# Editing a minibinder against Pandoraea nitrate reductase

Target, nitrate reductase from Pandoraea: MHLYQRLPIFVFEIEACENLKYITMAIRFNLDRNGQHLSLADWQRLPYEARETLASCVPGDEDFAARLEEIARTHLGQEVARSVDPAPTAWQDANALPPGLLRQCELADLLPPDVGNWGTLTPFRRYVLAKLSRRDTLNHCFVPAMLEFGLAQTQAEL

Starting binder: MPSSSGGSRGRRRRLAKALNDAIADAIHKDYGEPGPVLEKKLERAIREVKRAKTVEEFKRILKKYDLDKAHNVDELIRLFRELLRARR

This is the structural model for those sequences.
Amino acid sequence: MHLYQRLPIFVFEIEACENLKYITMAIRFNLDRNGQHLSLADWQRLPYEARETLASCVPGDEDFAARLEEIARTHLGQEVARSVDPAPTAWQDANALPPGLLRQCELADLLPPDVGNWGTLTPFRRYVLAKLSRRDTLNHCFVPAMLEFGLAQTQAEL
Amino acid sequence: MPSSSGGSRGRRRRLAKALNDAIADAIHKDYGEPGPVLEKKLERAIREVKRAKTVEEFKRILKKYDLDKAHNVDELIRLFRELLRARR
């Protein structure tokens, strides 16, 4: 059985998370929910076992913040930094498409998704799309995530 | 003249690594970019930063890569100023 079948990792991020070199979307969700920041350099300094422990935490894991504090103290000799960047919150409204998502759809030449389909996504999947749509340039994971979540269609298909 | 960490060359190397790590963190955190795309974007940004001779040029590079509003933009600018001084 492949490691990624046991971890909360989307198909669109499998390559990036090879050997857990990069922080998964589930971990980013847990960091944002707790106001915590872990730099990419610090993540990559952690031993693999510590990275796997964090990567196995489900989105919304109540123990995540405490596990990260213990791991950071043990392996990095430091306290976990507080996030100074506001986490996206538009995903919390199941009845409205985030403006950033609409901008990414336009950049990608995708029709805006149906609000009903957006609302049927789990909170975590809505967070993922909001996270991938924060900037004014197209995020390379946005279209793959939209396809994986069943929201993507092109104007040519209509 | 003796120095504790290899003089100006050692300091330049540490500053360059710190700046590159901070750029990677900005791309990873603020963009949410996957690894392969992050690596390509980082390589391109690093090449441009190596050629930048002024803080104004560096700020233009940040804007080009949509990093001028990154969570750590003040750190990016500070590290570049330090690196620029270490380059002479």

All structures and binding outcomes here are computed predictions, not measurements.

## Round 1: Y31L

Problem: Does Y31L make this binder stickier to the target?

Solution: No, it is predicted to be about equally sticky, so the starting design remains the incumbent. Like tyrosine, leucine at this helix 1 position rests against target R135 and keeps a backbone hydrogen bond to N139, suggesting the ring is dispensable.

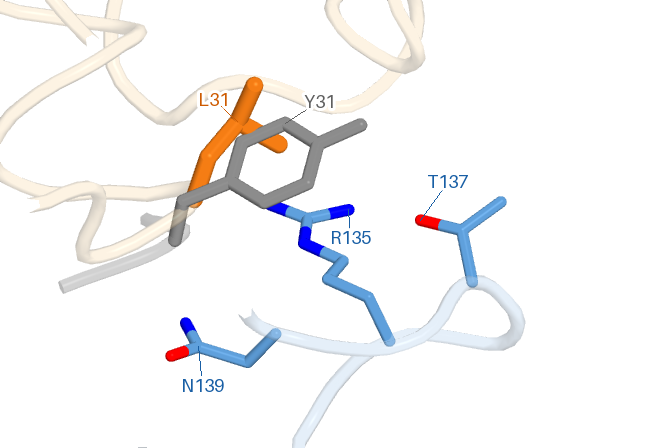
Y31L, with the old side chain gray, the new one orange, and target R135, T137 and N139 blue. The close-ups each come from a single predicted structure, whose polar contacts are dashed; the text follows the consensus of the predictions, so the two can differ.

## Round 2: H28Y+E33Q+V37A

Problem: Would H28Y+E33Q+V37A hurt the binder's grip?

Solution: No, predicted binding holds steady, and the incumbent stays. The binder shifts: position 28 loses target Y22 and I23, position 37 loses target H140, and loop residue Q33 gains target E13 and A16. Gains and losses may cancel.

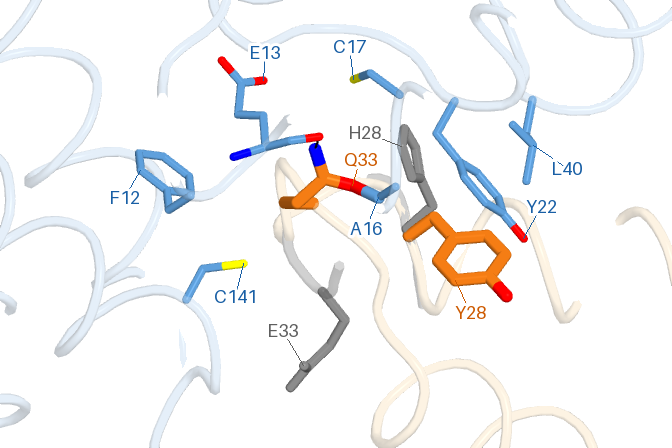
E33Q and H28Y near target E13, A16, Y22 and L40, with the old binder overlaid on the new pose.

## Round 3: D25M+V37I+E39R

Problem: Does D25M+V37I+E39R strengthen or weaken the complex?

Solution: It greatly weakens the predicted complex and is dropped. The variant cannot be placed reliably. In the incumbent, D25 hydrogen-bonds to target H37 and the L40 backbone, while E39 in helix 2 forms a salt bridge with target K21. Removing one acid and reversing the other's charge could both hurt.

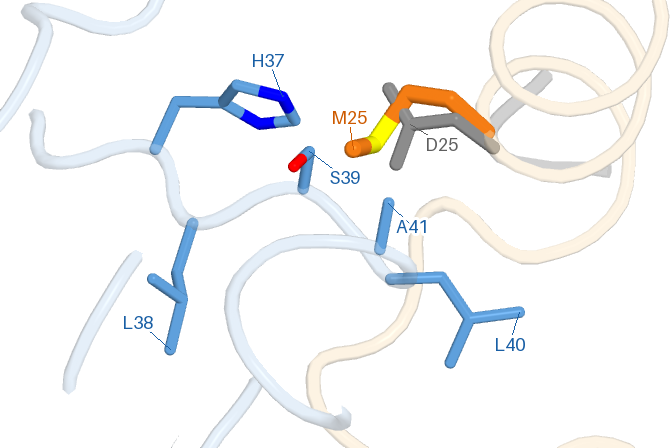
D25M overlaid on the earlier pose, near target H37, S39 and L40.

## Round 4: D25V+D30H

Problem: Would D25V+D30H be worth keeping for binding?

Solution: No, predicted binding declines sharply, with no dependable placement. Valine cannot make binder D25's side-chain hydrogen bonds, and histidine lacks the negative charge that pairs binder D30 with target R135. Either helix 1 edit could be responsible.

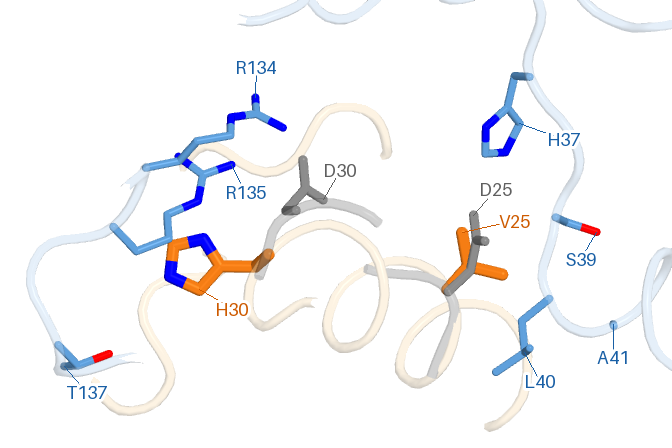
D25V and D30H overlaid on the earlier pose, near target H37, L40 and R135.

## Round 5: P34M

Problem: Does P34M make the binder stickier?

Solution: Yes, it is predicted to be stickier and becomes the incumbent. The loop proline touched target C141; methionine instead lies against target A16 and Y22. A longer nonpolar side chain probably fills this patch better.

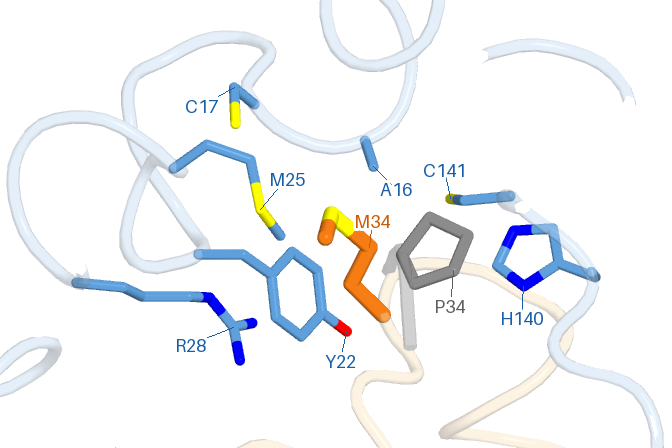
P34M near target A16, Y22 and C141.

## Round 6: D25T

Problem: Would D25T hurt the binder's grip?

Solution: Yes, it is expected to weaken binding severely and is discarded. This edit alone leaves the binder's placement uncertain. Threonine is polar but uncharged and has less reach, so it probably cannot replace aspartate's bonds to target H37 and the L40 backbone.

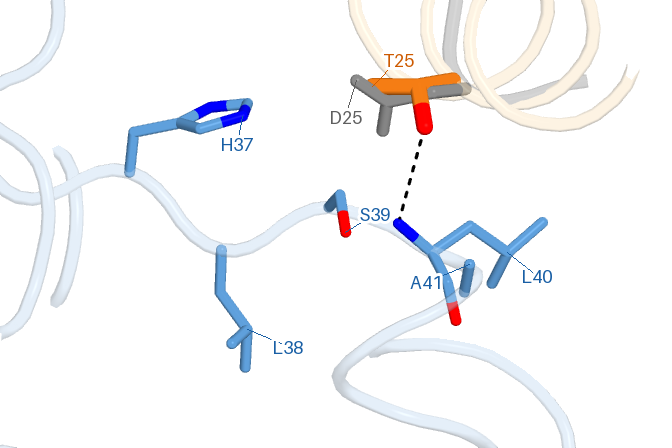
D25T near target H37, S39 and L40.

## Round 7: A24F+E33H

Problem: Does A24F+E33H strengthen or weaken the complex?

Solution: It markedly weakens the modelled complex, so the incumbent stands. F24 in helix 1 meets target L40 more fully than alanine did, but binder H33 loses glutamate's hydrogen bonds to target H140 and only grazes R28. That loss may dominate, though the edits are not separated.

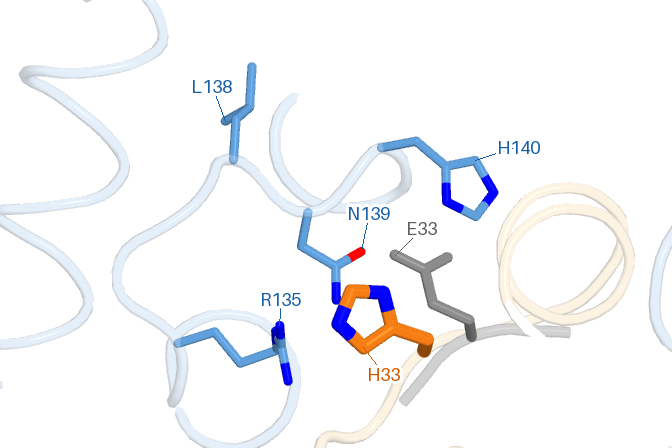
E33H near target R135, N139 and H140.

## Round 8: A24V+M34W+V37R

Problem: Would A24V+M34W+V37R be worth adopting?

Solution: No, computed binding falls steeply. Binder V24 meets target L40, R37 retains contact with target H140, and W34 spreads beyond target A16 and Y22 to residues including F12 and M25. However, binder D25 loses its bond to the target L40 backbone. The added bulk may unseat helix 1.

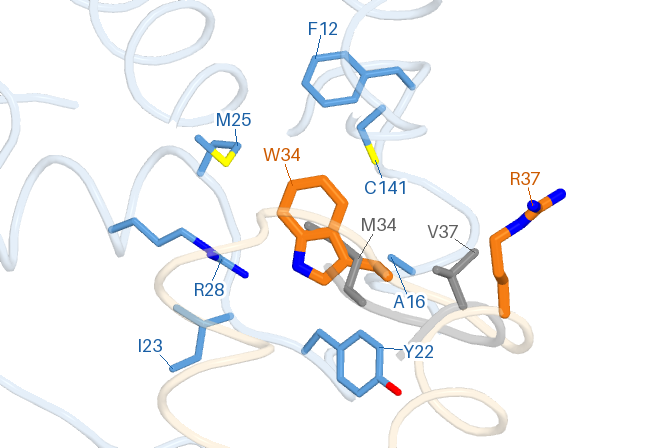
M34W and V37R with target F12, A16, Y22 and M25.

## Round 9: K29Q+G32Q

Problem: Does K29Q+G32Q make the binder stickier?

Solution: Yes, it is modelled as stickier, and both edits join the incumbent. Q29 in helix 1 removes a positive charge near target K131 and hydrogen-bonds to target H37 and D85. In the loop, Q32 adds a side chain that bonds to target R28 and touches M25, K131 and L132. Less repulsion and new contacts may both help.

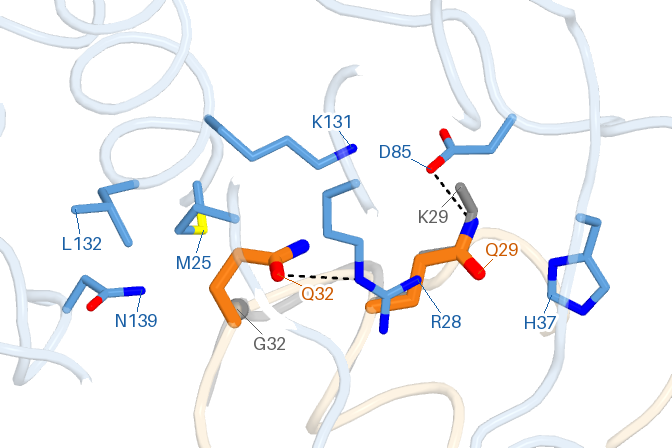
K29Q and G32Q near target R28, H37, D85 and K131.

## Round 10: H28N+M34F+K40R

Problem: Would H28N+M34F+K40R hurt the binder's grip?

Solution: No, the predicted grip improves, making this the incumbent. Binder F34 keeps target A16 and Y22 and adds R28 and C141, plausibly because a flat ring fits there. Binder N28 gives up target Y22 and I23 but still bonds to R28, while position 40 makes no lasting contact before or after. No single edit can be credited.

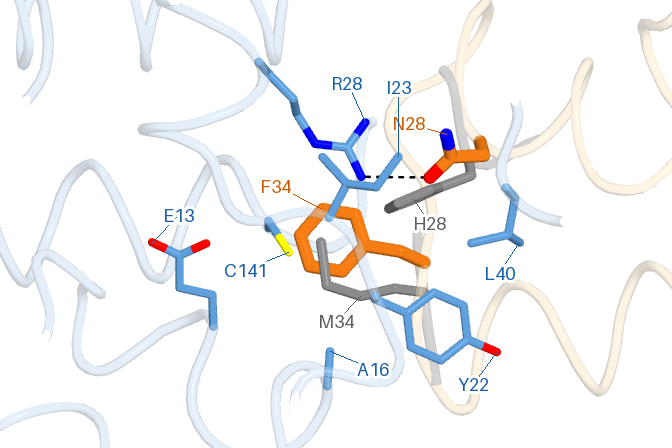
M34F and H28N near target A16, Y22, R28 and C141.

## Round 11: I46A+H71E+N72D

Problem: Does I46A+H71E+N72D strengthen or weaken the complex?

Solution: It is predicted to weaken it greatly and is dropped. Binder loop residue H71 rested on target V84; glutamate only brushes V84, D85 and P86. Binder positions 46 and 72 make no lasting target contact. New acids might repel target D85, or alanine might loosen helix 2's packing.

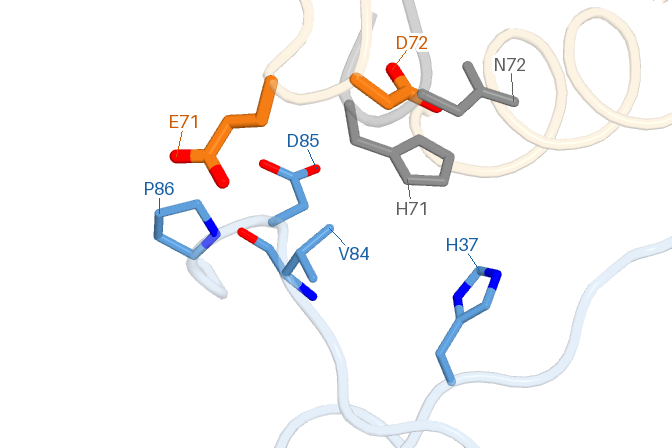
H71E and N72D with target V84, D85 and P86.

## Round 12: D21S+Q32E

Problem: Would D21S+Q32E be worth keeping?

Solution: No, predicted binding drops sharply, although binder E32 forms salt bridges with target K131 and R134. In helix 1, S21 nearly loses target A41, D25 loses its bond to target H37, and Q29 its bond to target D85. The new charge pairs apparently cannot compensate.

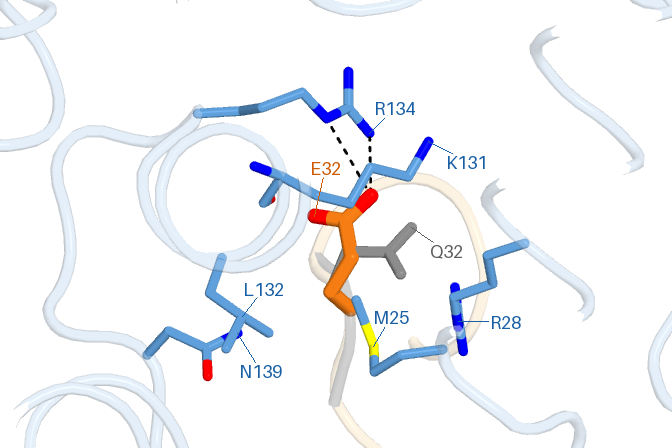
Q32E near target R28, K131 and R134.

## Round 13: H71E

Problem: Does H71E alone make the binder stickier?

Solution: No, it is predicted to be far less sticky, and the incumbent stays. Where histidine touched target V84, glutamate sits against target D85, suggesting repulsion between acids. Binder Q29 also loses its bond to that aspartate.

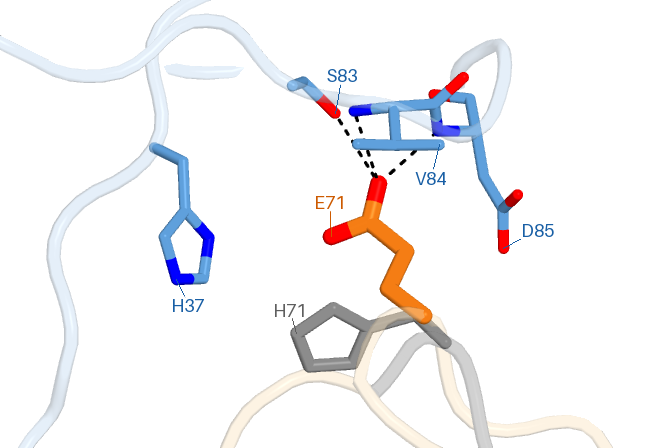
H71E near target V84 and D85.

## Round 14: A26S+N72D

Problem: Would A26S+N72D hurt the binder's grip?

Solution: Yes, modelled binding weakens greatly, so neither edit is kept. Neither position 26 in helix 1 nor loop position 72 holds the target before or after, so direct contacts do not explain this. Elsewhere, binder Q29 and Q32 lose bonds to target D85 and R28, respectively.

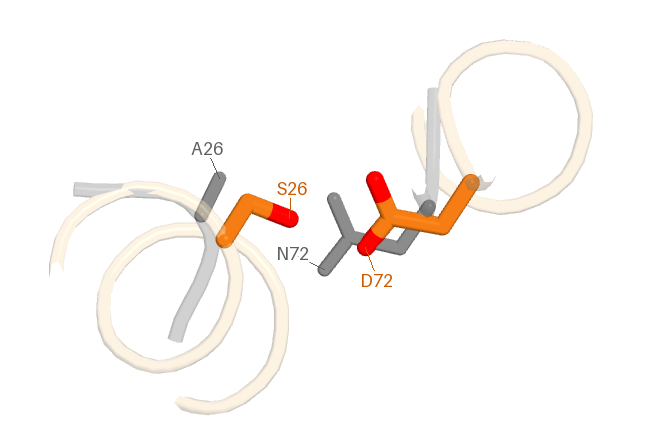
A26S and N72D, with no target residue close enough to draw.

## Round 15: A24M+A26S+N72D

Problem: Does A24M+A26S+N72D strengthen or weaken the complex?

Solution: It greatly weakens the computed complex, and the incumbent stands. Binder M24, like alanine, only skims target L40, while S26 grazes target R135. The binder shifts, and its Q29 loses contacts with target H37 and R134. Methionine evidently does not rescue the other two edits.

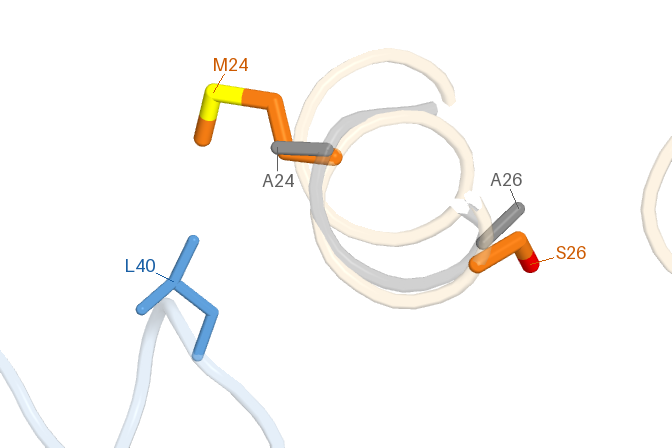
A24M and A26S with target L40.

## What this target wants from a binder

The best design, from round 10, is: MPSSSGGSRGRRRRLAKALNDAIADAINQDYQEFGPVLERKLERAIREVKRAKTVEEFKRILKKYDLDKAHNVDELIRLFRELLRARR

It carries H28N+K29Q+G32Q+P34F+K40R and is predicted to bind far better than the start, with a confidently modelled interface.

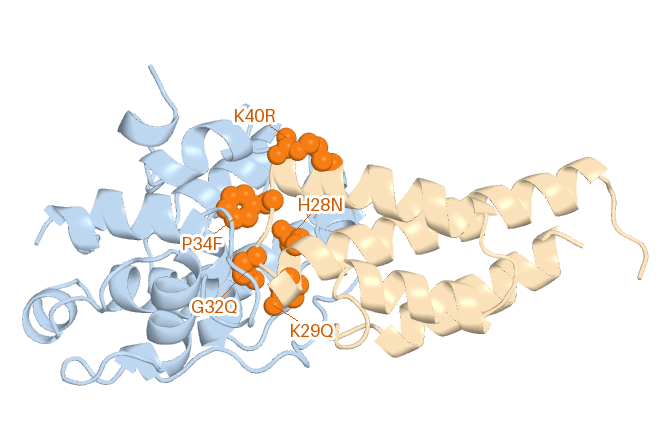
The final complex, with the target pale blue, the binder pale orange, and side chains that differ from the start as orange spheres.

The predictions favor an interface carried by helix 1, the following loop and the start of helix 2. Binder position 25 appears to need aspartate, bonding to target H37 and the L40 backbone. Neutral hydrogen-bonding side chains at 28, 29 and 32 suit the mixed charges of target R28, D85 and K131. Position 34 favors a sizeable nonpolar group, methionine or phenylalanine, against target A16 and Y22, while 31 accepts tyrosine or leucine. The best design also retains D30 and E39, paired with target R135 and K21.

The predictions disfavor replacing binder D25 or putting glutamate at 71, near target D85. Variants containing N72D, M34W, Q32E or a larger residue at 24 also fare poorly, though these edits appear only in combinations. Extra contacts seem not to pay when binder D25's hydrogen bonds are disturbed.